Nanobody variants against a bacterial Pleckstrin homology domain-containing protein

Our target is a bacterial Pleckstrin homology domain-containing protein: MGLLSGILGNASEAKSDIIEKELKTMLIDGEAVEKAYKLIRDLIIVTNRRLIVVDKQGVTGKKVDYLTVPFSKINRFSKESAGTLDLDQEMKIWVNGKVEPLAFKFKRDANIDDFYRVLSKSIL

Our starting nanobody, numbered sequentially rather than by an antibody scheme, is: QLQLVESGGGLVQAGGSMRLSCAASGTILVYVMGWHRQAPGKQRELVAKILGSSTRYDDSVKGRFTISRDNTKNTVYLQMNSLKVEDTAVYYCAAYRFFSEGPNYWGQGTQVTVSS

Nothing here has been measured; the structures and the effects on binding are all computed predictions.

Step 1. We begin in CDR1 with p.Tyr31Glu, which ranks far worse than the starting design, our first template. The tyrosine lies against the target's helical Glu20 and Lys24 and hydrogen-bonds to both. The variant cannot be placed reliably, so we can only infer the cause: the ring is gone, and a negative charge would sit near Glu20.

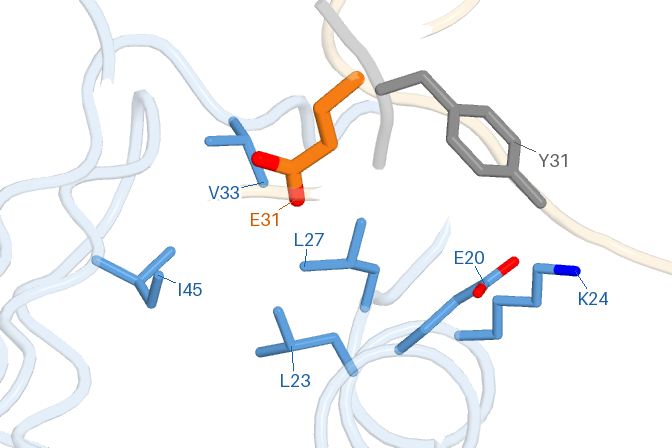
Here p.Tyr31Glu is laid onto the template's pose near Glu20 and Lys24, with the old side chain gray, the new one orange and target residues blue. In every panel, a dashed line is a polar contact in that particular model; a bond that most other predictions lack is treated as absent in the text.

Step 2. In CDR2, p.Ile50Val + p.Ser54Asp ranks better and becomes the template. Position 50 makes no lasting contact with either side chain. Ser54 only grazes the target's Glu34 and Lys35, whereas Asp54 rests against Lys35 and forms a salt bridge with it. That pairing may outweigh the loss of binder Ser53's backbone hydrogen bond to Glu34, though this step alone cannot separate the two mutations.

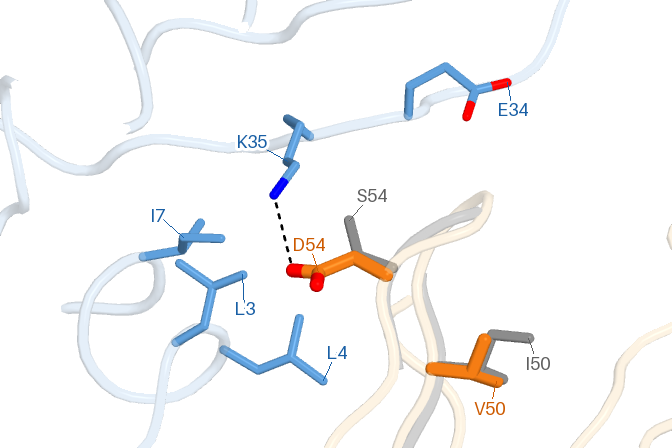
The pair p.Ile50Val + p.Ser54Asp is shown with target Glu34 and Lys35.

Step 3. Now p.Asp54Ser restores the serine while keeping Val50, and it ranks worse. The salt bridge disappears, and the serine touches target Leu3 instead. Binder Ser53 regains hydrogen bonding to target Glu34, apparently without compensating. A polar contact with target Lys35 seems useful, so Asp54 stays.

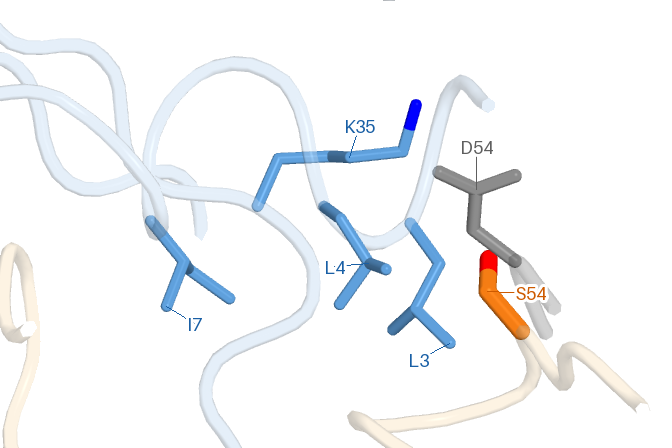
We see p.Asp54Ser with target Leu3 and Lys35.

Step 4. Back in CDR1, p.Leu29Asn is expected to enhance affinity. Like the leucine, asparagine nestles against Leu27 and Ala32 in a target loop. It also hydrogen-bonds to the backbone of target Glu31, while its own backbone bonds to that of Val33. Several contacts change elsewhere, but the likely benefit is satisfying the loop's polar backbone without giving up packing. We carry Asn29 forward.

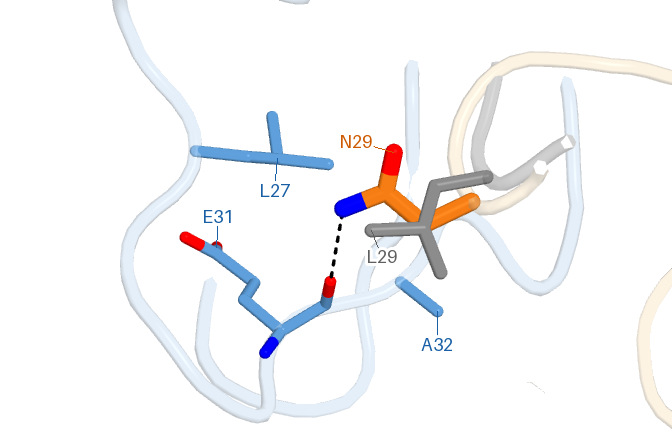
This view shows p.Leu29Asn beside target Leu27, Glu31 and Ala32.

Step 5. Changing CDR2 and CDR3 together, p.Leu51His + p.Phe98His ranks far worse. In the template, Leu51 lies along target Val33, Glu34 and Lys35, and Phe98 meets the target's nonpolar Ile7, Leu23, Val33 and Ala36. No dependable binding geometry emerges for the variant. Polar histidine rings probably suit this packing poorly, but we cannot divide the blame between them.

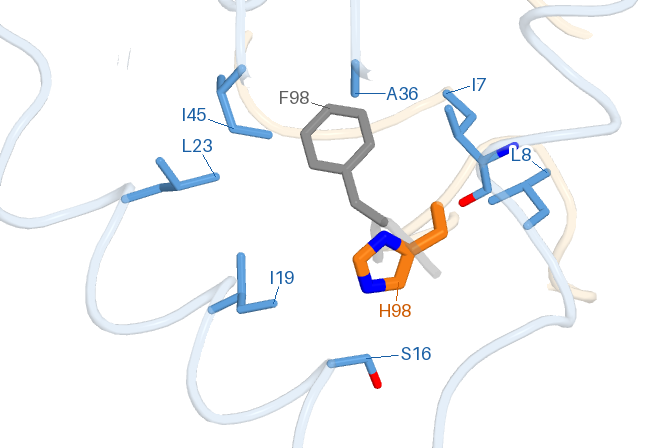
The p.Phe98His mutation is overlaid on the template's pose among target Ile7, Leu23, Ala36 and Ile45.

Step 6. With p.Phe98Leu in CDR3, the design ranks better, giving us a new template. Leucine keeps the ring's contacts with target Val33 and Ala36, gives up Ile7 and Leu23, and reaches Ile45. Next door, binder Phe99 picks up target Ile19, while Tyr96 and Ser100 lose contacts with target Leu8 and Gly9. A smaller, still hydrophobic side chain may let this loop settle more comfortably.

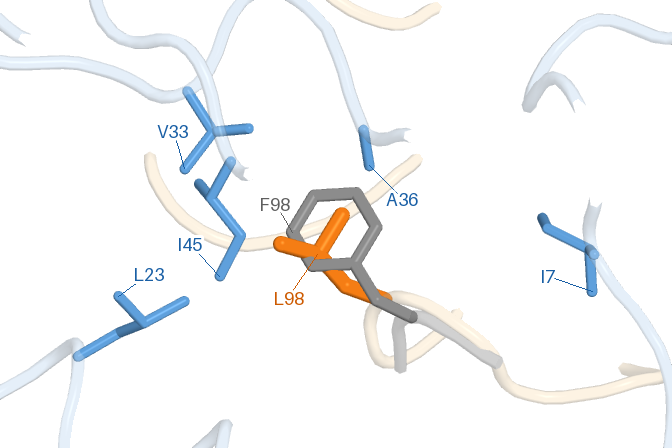
Target Ile7, Leu23, Val33, Ala36 and Ile45 surround p.Phe98Leu.

Step 7. The combination p.Thr55Val + p.Glu101Ser, in CDR2 and CDR3, ranks about the same. Thr55 merely brushes target Leu3, and valine finds no steady partner. At 101, a backbone hydrogen bond to target Glu13 persists, and serine adds another hydrogen bond to that residue. The extra bond brings no evident net gain, and the template stands.

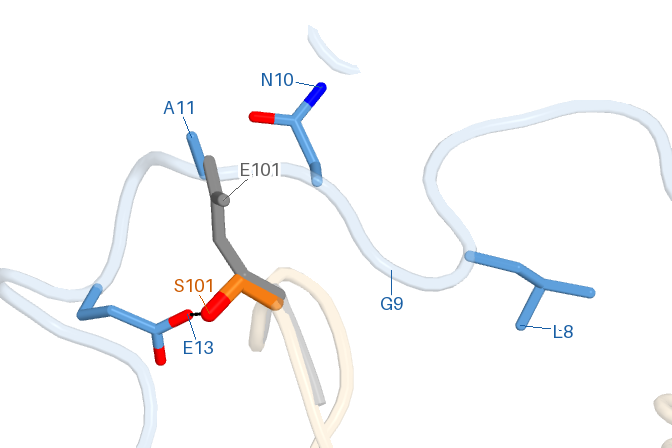
Here p.Glu101Ser appears with target Gly9, Asn10, Ala11 and Glu13.

Step 8. At the end of CDR3, p.Tyr105His leaves predicted affinity essentially unchanged. Tyrosine both leans on target Glu20 and hydrogen-bonds to it, while histidine keeps only the bond. That suggests the packing contributes little here. We keep Tyr105.

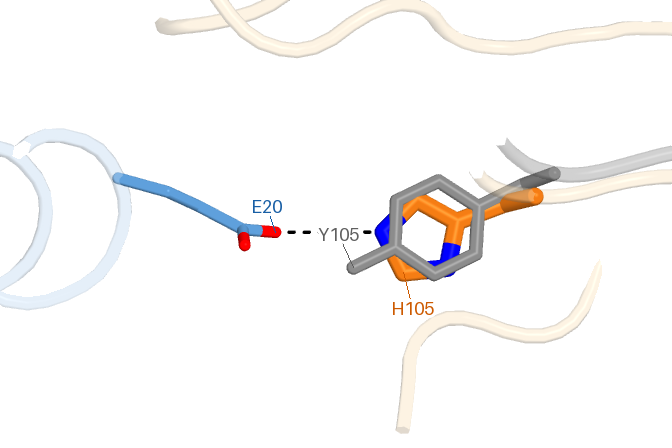
The p.Tyr105His mutation is drawn beside target Glu20.

Step 9. Also in CDR3, p.Phe99Leu is expected to reduce affinity. The phenylalanine spans target Ile19 in the helix and Ala36, Tyr37, Lys38, Leu43 and Ile45 in the strands. Leucine loses Ala36, Tyr37 and Ile45, touching target Leu8, Ser12 and Ser16 instead. The broad ring seems to cover the strand surface better, so the swap that helps at 98 does not transfer to its neighbour.

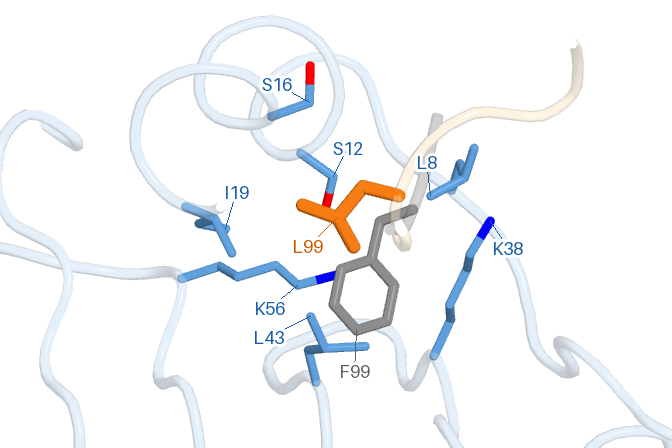
We see p.Phe99Leu among target Ser12, Ser16, Ile19, Lys38 and Leu43.

Step 10. Next comes p.Leu51Phe + p.Gly52Thr in CDR2, and it ranks far worse. Phe51 retains target Val33 and Lys35 but trades Glu34 for Ile7; Thr52 presses on Glu34, which glycine hardly reached. Despite some new contacts elsewhere, binder Asn29 loses its backbone bond to target Val33, and Leu98 loses its packing there. Added bulk may disturb the fit, or the loop may need glycine's flexibility; either mutation could be responsible.

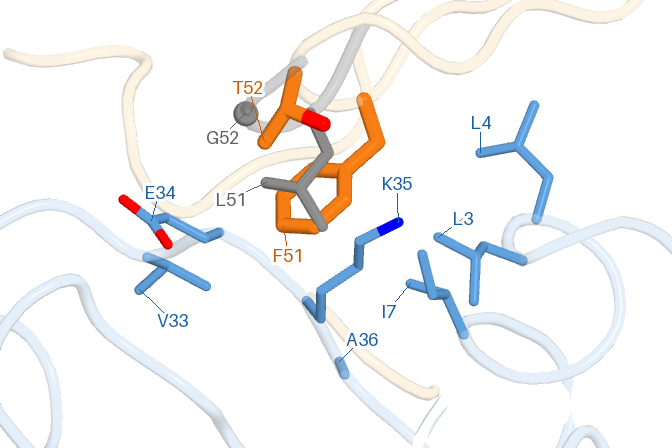
The pair p.Leu51Phe + p.Gly52Thr appears with target Ile7, Val33, Glu34 and Lys35.

Step 11. The CDR2 mutation p.Val50Lys makes no appreciable difference to the ranking. Neither side chain engages the target consistently, which probably explains why even a new charge is tolerated. The template keeps valine.

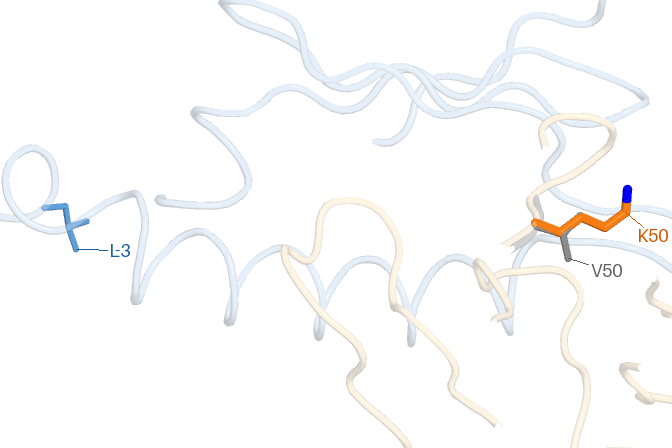
This view shows p.Val50Lys with target Leu3.

Step 12. With p.Asp54Glu in CDR2, expected affinity holds level. The longer acid preserves the packing and salt bridge with target Lys35. It also reaches target Leu3 but approaches the negative charge of target Asp114, effects that may offset each other. Asp54 remains.

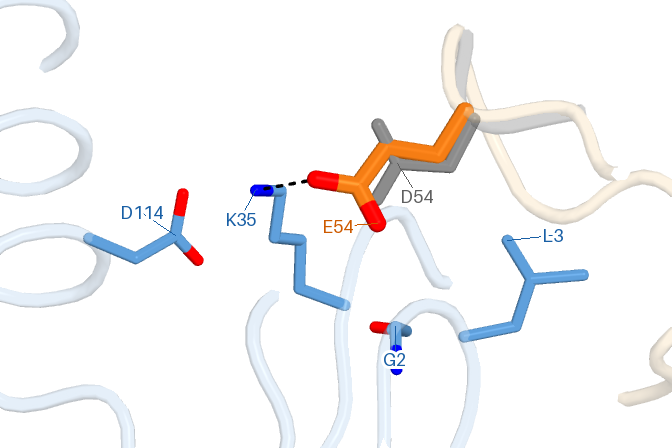
Target Leu3, Lys35 and Asp114 are drawn around p.Asp54Glu.

Step 13. In CDR3, p.Glu101His ranks on a par with the template and is not retained. Both residues make a backbone hydrogen bond to target Glu13. Together with the serine variant, this suggests that side-chain identity matters little at 101.

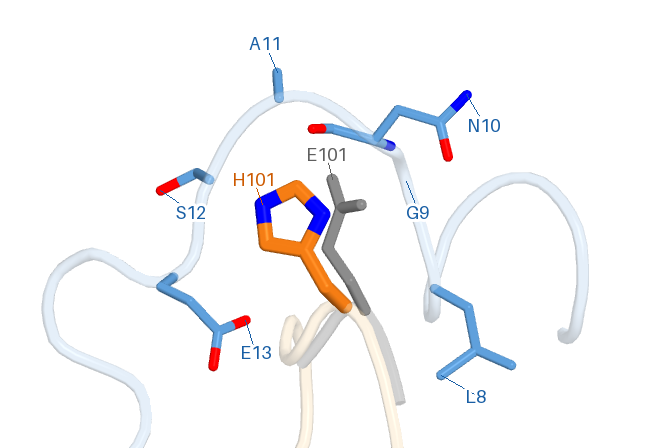
Here p.Glu101His is shown along target residues Leu8 to Glu13.

Step 14. We return to p.Asp54Ser, now on a template carrying Asn29 and Leu98, and it ranks about the same. The salt bridge and packing with target Lys35 go, but this time serine hydrogen-bonds to that lysine, which it does not do in step 3. That replacement may explain why one mutation fares differently in two backgrounds. The template is unchanged.

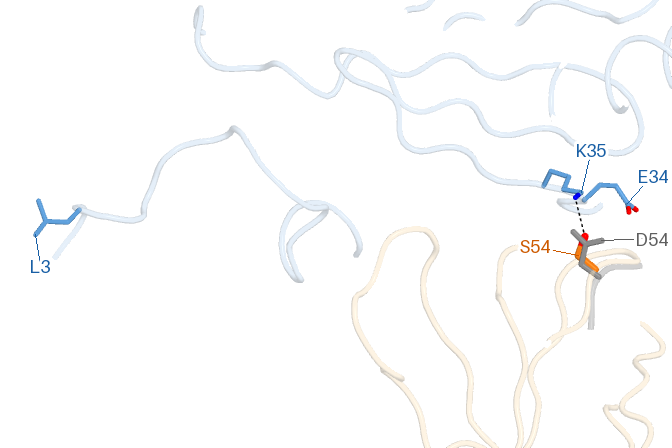
We see p.Asp54Ser with target Leu3, Glu34 and Lys35.

Step 15. Across CDR2 and CDR3, p.Leu51Val + p.Leu98Trp is expected to reduce affinity sharply. Valine keeps only target Glu34, losing Val33 and Lys35. Tryptophan leaves target Val33, Ala36 and Ile45 for Ile19, Leu23 and Leu43. The nanobody shifts, and its Phe99 also loses Ile45. Too little side chain at 51, too much at 98, or both could account for this.

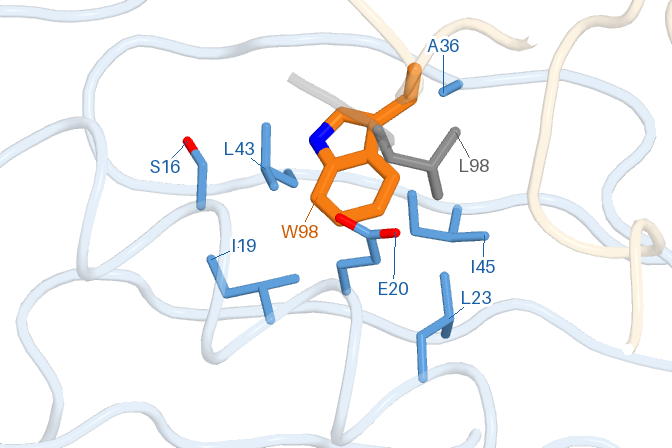
The p.Leu98Trp mutation is shown among target Ile19, Leu23, Ala36, Leu43 and Ile45.

Step 16. In CDR1, p.Val30Lys ranks worse. Valine sits against the target helix at Leu23 and Lys24, and lysine keeps both contacts and adds Glu20. However, binder Tyr31 loses its hydrogen bond and packing with Lys24. The long, positive side chain may be pushing that target lysine away from the tyrosine.

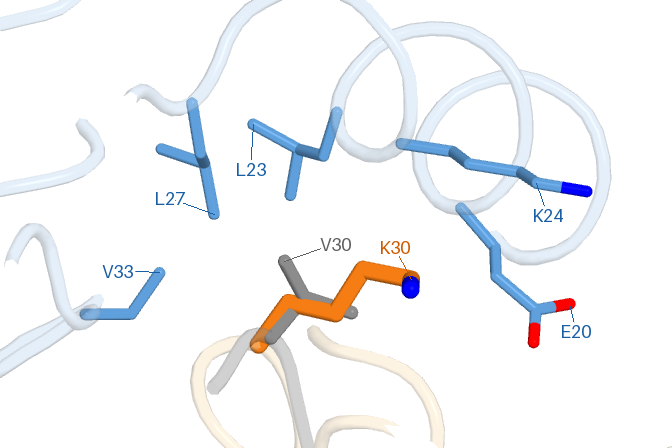
This view shows p.Val30Lys beside target Glu20, Leu23 and Lys24.

Step 17. The CDR3 mutation p.Ser100Arg is expected to reduce affinity. Serine hydrogen-bonds to target Glu13; arginine instead lies against Ser16 and forms a salt bridge with Asp17. Binder Arg97 loses its packing on those same two residues, and the contacts of binder Val30 and Phe99 rearrange. The new arginine may be competing for a surface that Arg97 already occupies.

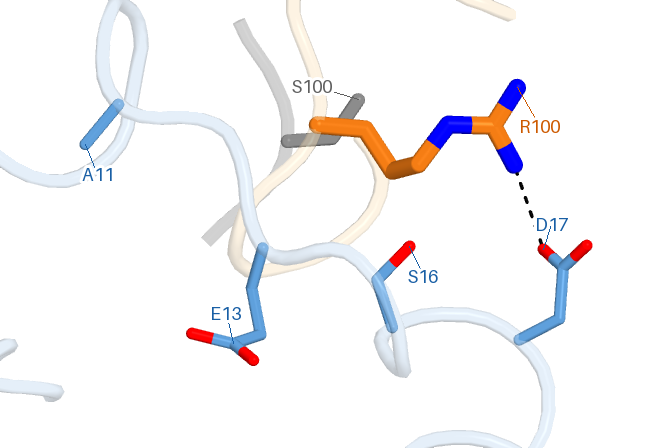
Target Glu13, Ser16 and Asp17 appear with p.Ser100Arg.

The best design overall is therefore the template from step 6, carrying p.Leu29Asn + p.Ile50Val + p.Ser54Asp + p.Phe98Leu. It ranks far better than the start, and its interface is predicted with confidence. Its sequence is: QLQLVESGGGLVQAGGSMRLSCAASGTINVYVMGWHRQAPGKQRELVAKVLGSDTRYDDSVKGRFTISRDNTKNTVYLQMNSLKVEDTAVYYCAAYRLFSEGPNYWGQGTQVTVSS

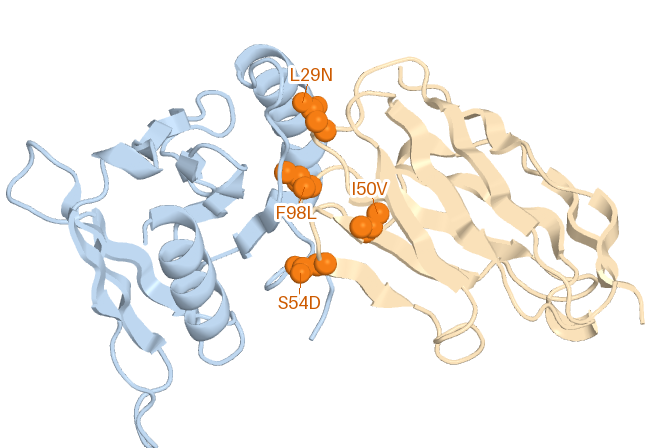
The whole final complex has the target in pale blue, the binder in pale orange and the side chains that differ from the start as orange spheres.

So what does this target want? The predictions favor a hydrophobic pair in CDR3: a medium-sized Leu98 against target Val33, Ala36 and Ile45, and an aromatic Phe99 spanning helix and strands. In CDR1, they favor Asn29 bonding to the target's loop backbone, a compact Val30, and Tyr31 engaging target Glu20 and Lys24. In CDR2, they favor keeping Leu51 and Gly52, although neither is changed alone, and giving target Lys35 a polar partner at 54, with aspartate, glutamate or serine serving similarly in the final background. Binder Arg97, Ser100 and Tyr105 supply polar contacts to the helix's acidic residues, while positions 50, 55, 101 and 105 tolerate the substitutions tried.

The predictions argue against an acid at 31, leucine at 99, long positive side chains at 30 or 100, and paired changes that alter size or polarity at 51 and 52 or at 51 and 98. They also suggest judging each new contact by what its neighbours lose.